Designing a minibinder against the bacterial molybdopterin synthase sulfur carrier subunit

The target is the molybdopterin synthase sulfur carrier subunit from bacteria.

Target sequence: MPVVYIPALMRDLTGGAERVEVEGATLRQVVNNLDARFPGAKARLCQEDRIRPGVAVAVDGEITRMGMLQAVRPDSEVHFVPAVSGGC

Starting binder sequence: SRLIWRLFDPILAIFRRLALFVSEDDPEWEDFERVYLKVFDYLQYLERKYANSGDSRAIRRDFRRFKRDIMREIRRLRRIIGAMLLRKAQ

Predicted structure:
């Protein structure tokens, strides 16, 4: 089962939990299932079913450019981190 | 299954490389997404079909048939993205 590392910006939603196991084979599925378990999580991470511009996603140690299409393996680690936009 | 993901790795790598050039803000992203989802949906189909089976011969056979068909769509996608890049270089 994928492991999601909970960023500080949404730890109030998870009751302080820093890691949670969430099913999903795509980032979209993982985010939707995370939101089902912790209502409001998707709104913190996404806008209009896309990852927010201020959020970067690393899957297995690599920042993804695939957006919500990103494949997630059963043993994947998913990190949501603040993104620094070069073009602000 | 480990075998299924390993068979799909080279194909998934193509999309990671194409994602260096096309983004969600490009009209061509619709074509990228459509072809990618066909690949991913088939990966999930094989995971379900062989969930309780270690039949590597059947898995490889199904994958080969799919790969033959999907590579034509991937070549078309490369042409679409290539044309996009030429337009942006103007």
């Amino acid at each position: 089962m994928p492991v999601v590392y909970i960023p500080a910006l949404m730890r109030d939603l998870t009751g302080g939990a820093e890691r949670v196991e969430v099913e999903g084979a795509t980032l979209r599925q993982v985010v939707n299932n995370l939101d089902a378990r912790f209502p409001g999580a998707k709104a913190r991470l996404c806008q209009e079913d896309r990852i927010r511009p201020g959020v970067a996603v690393a899957v297995d140690g690599e920042i993804t450019r695939m957006g919500m299409l990103q494949a997630v393996r059963p043993d994947s680690e998913v990190h949501f981190v603040p993104a620094v936009s070069g073009g602000c | 299954s480990r075998l299924i993901w390993r068979l799909f790795d080279p194909i998934l790598a193509i999309f990671r490389r194409l994602a260096l050039f096309v983004s969600e803000d490009d009209p061509e992203w619709e074509d990228f997404e459509r072809v990618y989802l066909k690949v991913f949906d088939y990966l999930q189909y094989l995971e379900r079909k062989y969930a309780n089976s270690g039949d590597s011969r059947a898995i490889r056979r199904d994958f080969r048939r799919f790969k033959r068909d999907i590579m034509r769509e991937i070549r078309r996608l490369r042409r679409i993205i290539g044309a996009m890049l030429l337009r942006k270089a103007q």

Every structure and binding effect described here is a computer prediction, not a measurement.

What does W5K+F15I+L20V do to the binder, whose W5 lies against target A71 and R73, F15 grazes target M66 and L20 rests on target R65? It is predicted to impair binding severely, so the starting design remains the parent sequence. No reliable bound structure emerges. Losing the broad tryptophan ring may be responsible, although the edits are not tested separately.

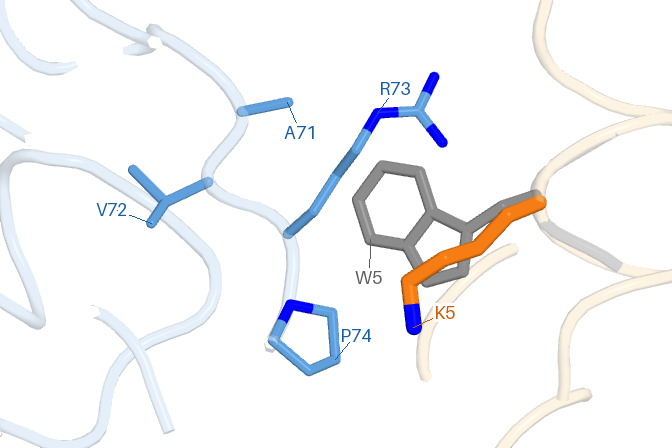
W5K overlaid on the parent pose near target A71, V72, R73 and P74, with the old side chain gray, the new one orange and target residues blue. Only one of the repeated predictions is pictured each time, with dashes for its possible hydrogen bonds; the text counts only contacts that most of the models share.

Binder A19 and L20 both touch target R65, while binder W29 covers target M66 and L69. How does A19E+L20Q+W29T fare? Predicted binding is far weaker. The mutant cannot be placed with confidence, plausibly because polar side chains replace nonpolar packing surface.

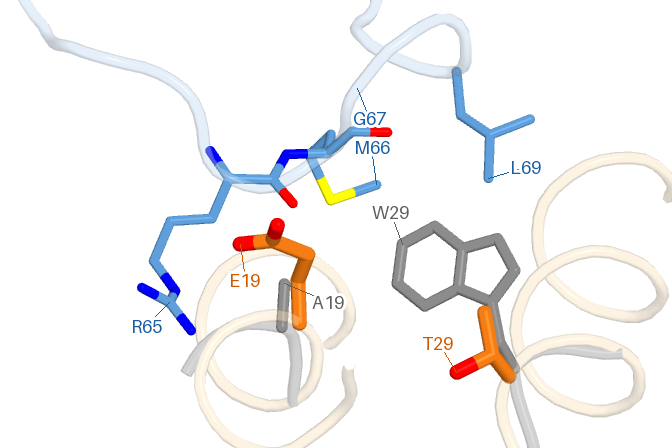
A19E and W29T overlaid on the parent pose near target R65, M66 and L69.

What about F15I+E33F+Q44N, where binder E33 leans on target L69, and binder F15 and Q44 skim target M66 and A25, respectively? This is a much poorer predicted binder. Its position on the target is uncertain, and the modest original contacts do not explain so large a drop.

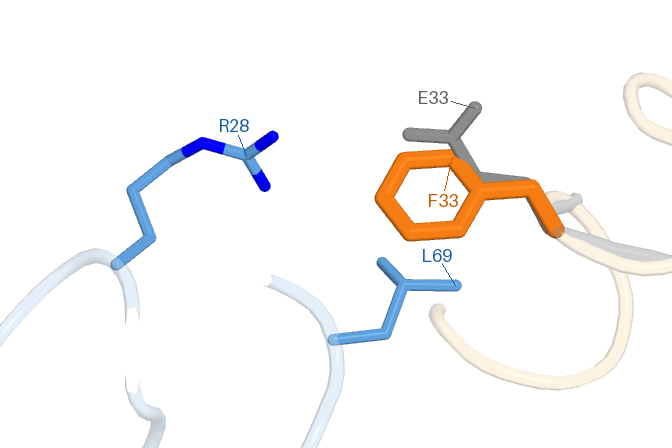
E33F overlaid on the parent pose near target R28 and L69.

Binder R16 just reaches target M66. Binder Y36 sits against target M66 and L69 and hydrogen bonds to the target backbone at L69 and A71. What follows from R16K+Y36F? The pair is predicted to improve binding, and this mutant becomes the parent sequence. K16 forms a salt bridge with target E62, while F36 keeps the ring's packing without the hydroxyl's hydrogen bonds. The new charge pair may outweigh those bonds, or a less polar ring may suit this greasy patch.

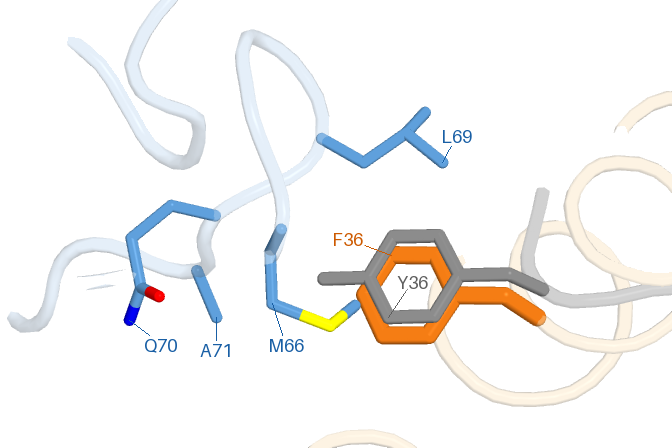
Y36F beside target M66, L69 and A71.

How does the binder respond to S1P+W5E+L37D, given that its S1 has no steady partner, W5 meets target A71 and R73, and L37 meets target L69? The edits are expected to hurt badly. No dependable complex is modelled, and a likely cause is that acidic groups replace hydrophobic contacts on both the first and second helices.

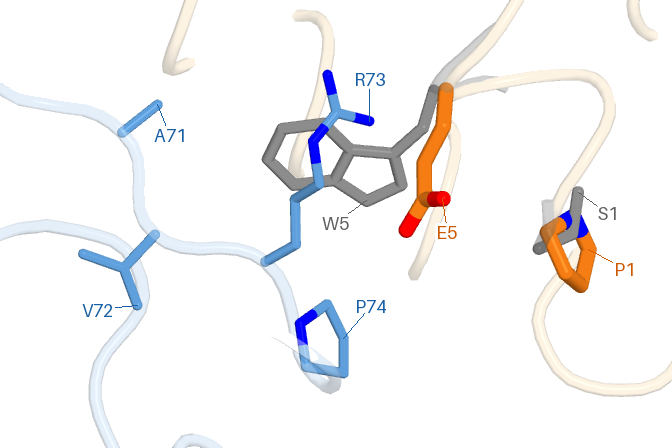
W5E and S1P overlaid on the parent pose, with target A71, V72, R73 and P74.

Binder F32 and F36 both press against target M66 and L69, and binder L20 now only brushes target R65. Does L20V+F32Y+F36L help or hurt? Predicted binding is stronger, and all three edits enter the parent sequence. V20 still only brushes target R65, and Y32 and L36 keep target L69 but lose M66. Elsewhere, binder A19 stops packing against target R65, while binder W5 gains target A25, V72 and P74. The benefit may come from a shift that seats the tryptophan more fully.

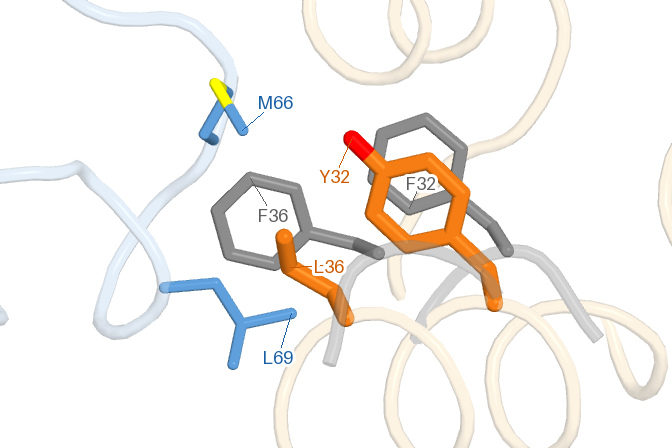
F32Y and F36L beside target M66 and L69.

Binder W5 now spans target A25 and A71 through P74, V20 grazes target R65, and F40 touches target T26 and A71. What is the effect of W5E+V20L+F40I? It is predicted to diminish binding sharply. The mutant finds no convincing placement, probably because glutamate cannot cover the surface that tryptophan does, though the other edits may contribute.

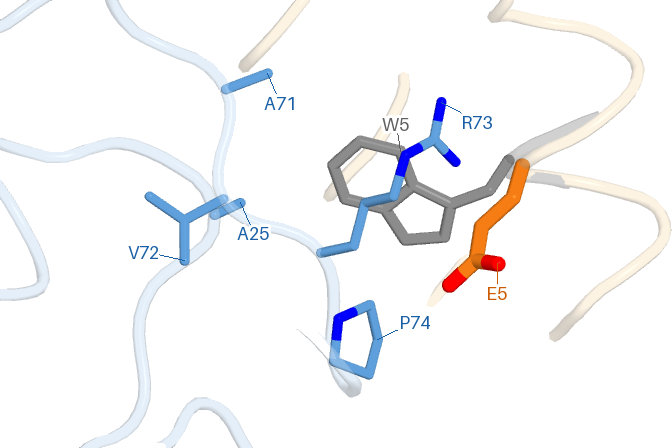
W5E overlaid on the parent pose near target A25, A71, V72, R73 and P74.

What happens with Y32F+L36F+F40I, when binder Y32 and L36 contact target L69 and binder F40 contacts target T26 and A71? The mutant is a better predicted binder and takes over as the parent sequence. F32 and F36 reach both M66 and L69 on the target again. I40 keeps only target T26, and a backbone hydrogen bond from binder A19 to target R65 disappears. Fuller coverage of the methionine by nonpolar rings may more than repay those losses.

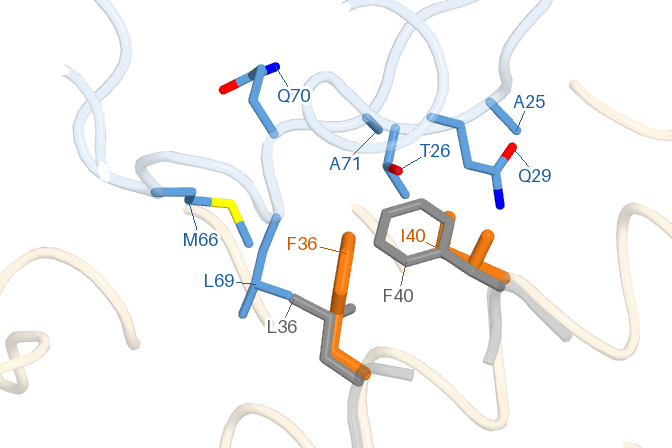
F40I and L36F with target T26, M66, L69 and A71.

On the binder's third helix, M84 and K88 make no lasting target contact, whereas its W5 nestles against target A25, V72, R73 and P74. Where does W5E+M84R+K88R lead? Predicted binding is much weaker. The bound arrangement is unreliable, and suspicion falls on W5E, the only edit at the interface.

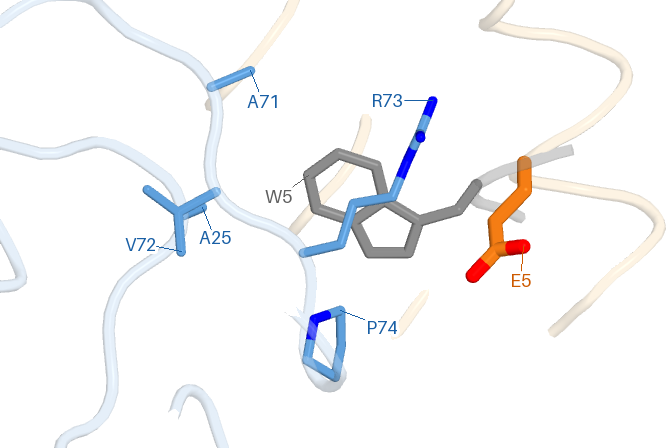
W5E near target A25, V72, R73 and P74.

And W5E+V20L+A58E, which changes that same tryptophan, binder V20 with its backbone hydrogen bond to target R65, and binder A58 with no steady contact? This combination is predicted to impair binding greatly. No clear binding mode appears. Leucine can offer the same backbone bond as valine, so the missing ring is again the likeliest cause.

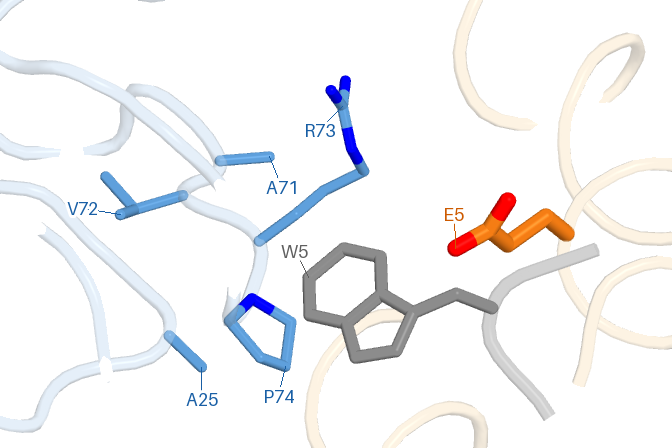
W5E with target A25, A71, V72, R73 and P74.

Binder E24, in a loop, lies along target R50, while binder Q44 touches target A25 and hydrogen bonds to target Q29. How does E24F+Q44T compare? It is a far poorer predicted binder. F24 still meets target R50, but T44 loses the hydrogen bond and hardly reaches target A25, and binder W29 slips off target M66. Threonine is probably too short to stand in for glutamine, and removing a negative charge near arginine may add to the cost.

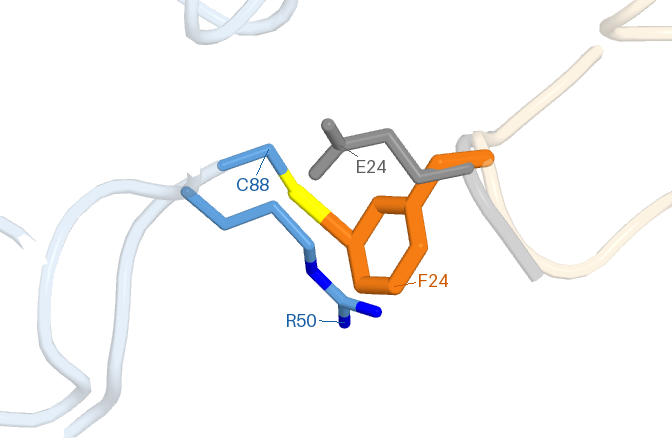
E24F beside target R50 and C88.

What comes of E24G+E47D, with binder E24 against target R50 and binder E47 at the edge of target P74? These edits are expected to hurt considerably. Neither new residue holds a target contact, binder D25 loses its salt bridge to target R50, and binder W29 leaves target M66. Glycine may loosen the loop enough to unsettle its neighbors.

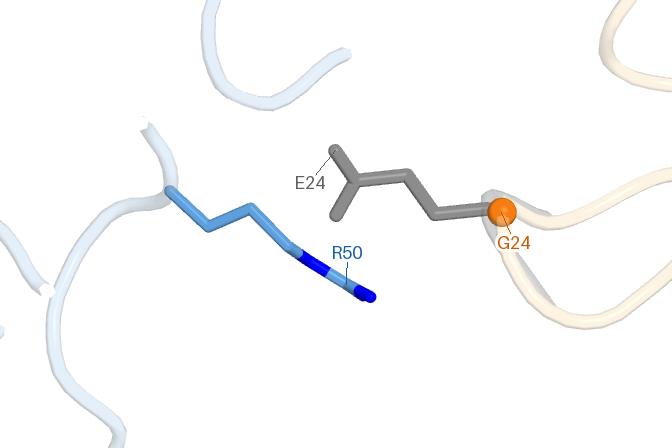
E24G beside target R50.

Binder L12 grazes target R73, E33 forms a salt bridge with target R28 and touches target L69, and Q44 engages target A25 and Q29. What does L12E+E33I+Q44F do? Predicted binding is far weaker. The complex is too uncertain to read, but isoleucine and phenylalanine cannot supply the salt bridge and hydrogen bond, which may explain the drop.

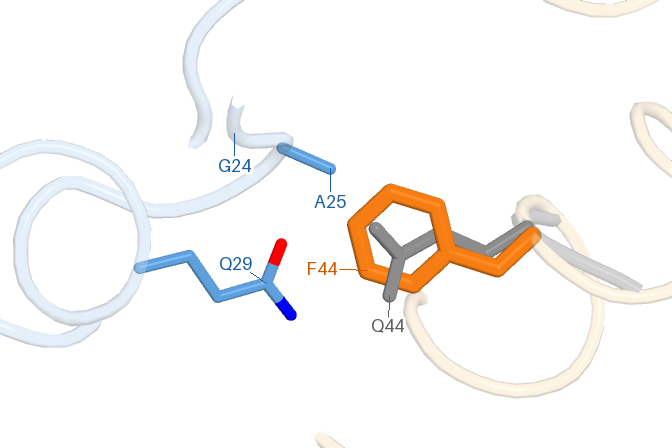
Q44F overlaid on the parent pose near target G24, A25 and Q29.

How does D9V+A19G+E47K turn out, given that binder D9 makes a salt bridge with target R73, A19 skims target R65 and M66, and E47 skims target P74? It is predicted to diminish binding greatly. No trustworthy pose results. Valine cannot pair with arginine and glycine tends to destabilize helices, so either could contribute.

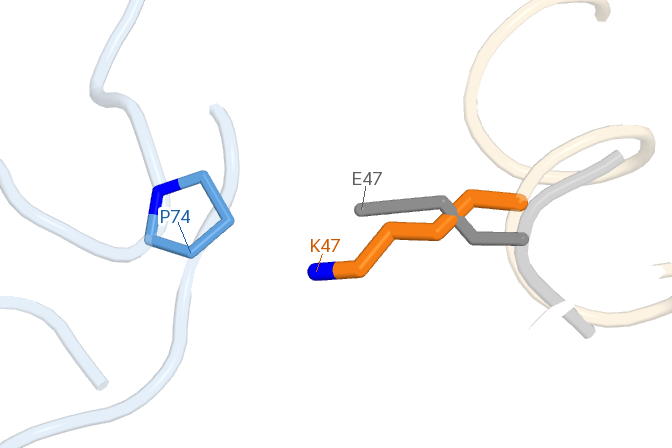
E47K overlaid on the parent pose near target P74.

Binder V20 has its backbone bond to target R65, and binder D25 and E33 pair with target R50 and R28, respectively, with E33 also touching target L69. What about V20N+D25Q+E33K? The mutant is a much poorer predicted binder. N20 hydrogen bonds to target R65 and K33 still touches target L69, but both salt bridges vanish. This suggests that target R50 and R28 prefer acidic partners.

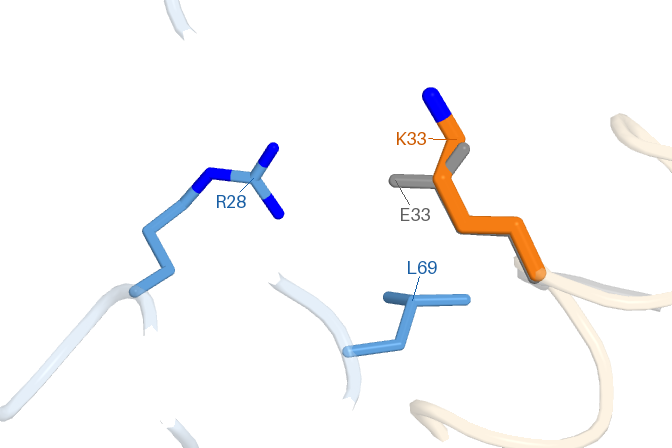
E33K beside target R28 and L69.

Does D9E+F36I+L37K help or hurt, where binder D9 pairs with target R73, F36 covers target M66 and L69, and L37 adjoins target L69? It is expected to hurt a great deal. E9 keeps the charge but loses the salt bridge, I36 retains only target L69, and K37 has no steady contact, although binder L12 gains target A71. Losing target M66 is unlikely to be the whole story, since the L36 mutant loses it too. An overlong acid at position 9 and a charge at position 37 may matter more.

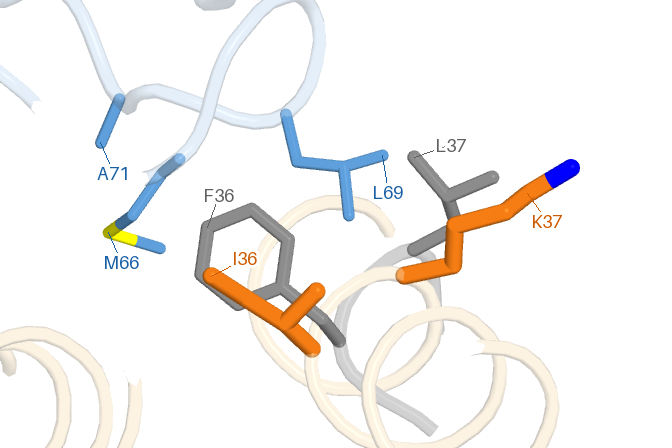
F36I and L37K beside target M66, L69 and A71.

Binder K16 pairs with target E62, I40 rests on target T26, and Q44 meets target A25 and Q29. What is the result of K16I+I40S+Q44V? The edits are predicted to impair binding severely. The binder has no well-defined placement, perhaps because a salt bridge, a nonpolar contact and a hydrogen bond are all compromised at once.

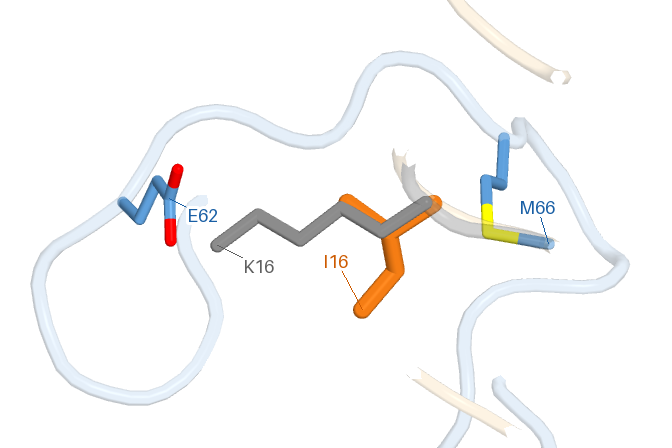
K16I overlaid on the parent pose near target E62 and M66.

How does W5E+V20F+E73L fare, when binder W5 lies across target A25, V72, R73 and P74, binder V20 bonds to target R65, and binder E73 has no steady partner? Predicted binding is much weaker. As with every mutant lacking the tryptophan at position 5, no reliable complex emerges, which points to that ring without isolating it.

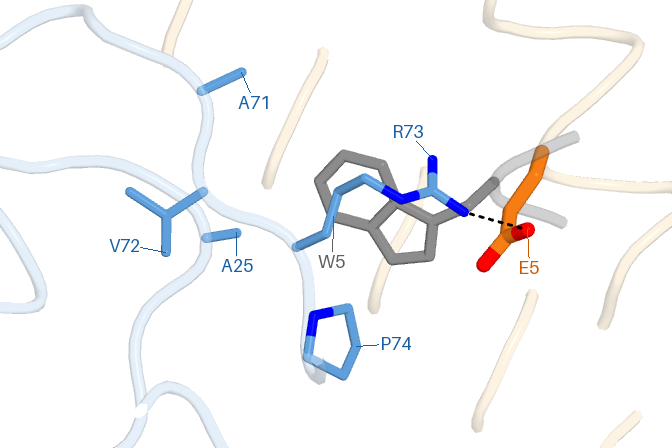
W5E beside target A25, V72, R73 and P74.

The best design overall is the parent sequence produced by Y32F+L36F+F40I. It differs from the start by R16K+L20V+Y36F+F40I and is a far better predicted binder, with a confidently modelled interface.

Final binder sequence: SRLIWRLFDPILAIFKRLAVFVSEDDPEWEDFERVFLKVIDYLQYLERKYANSGDSRAIRRDFRRFKRDIMREIRRLRRIIGAMLLRKAQ

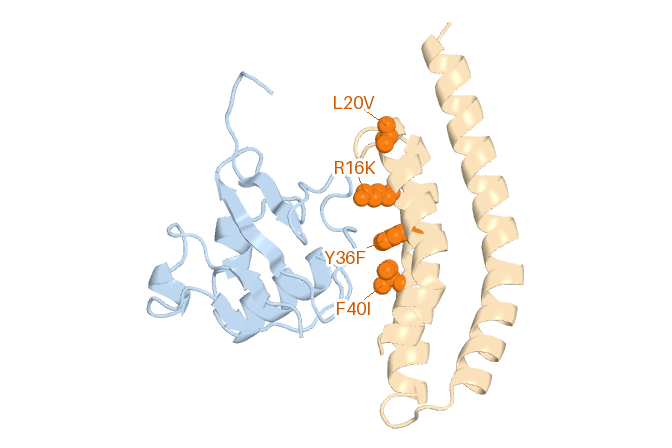
The whole final complex, with the target pale blue, the binder pale orange and side chains that differ from the start as orange spheres.

The predictions favor a binder with two hydrophobic anchors. One is W5 on the first helix, spread over target A25, V72, R73 and P74. The other is on the second helix, where aromatic W29, F32 and F36 cover target M66 and L69, supported by L37 on target L69 and I40 on target T26. Binder position 36 does not appear to need a hydroxyl.

Around these anchors, the predictions favor matched charges: binder D9, D25 and E33 opposite target R73, R50 and R28, respectively, and binder K16 opposite target E62. They also favor E24 beside target R50, a compact V20 whose backbone bonds to target R65, and Q44, long and polar enough to reach target Q29. Because every mutant combines edits, these individual preferences are inferences. The changes to avoid are those that accompany large predicted losses: putting polar or charged residues in the anchors, removing or reversing paired charges, replacing binder Q44, and introducing glycine in or near the binder loop that faces target R50.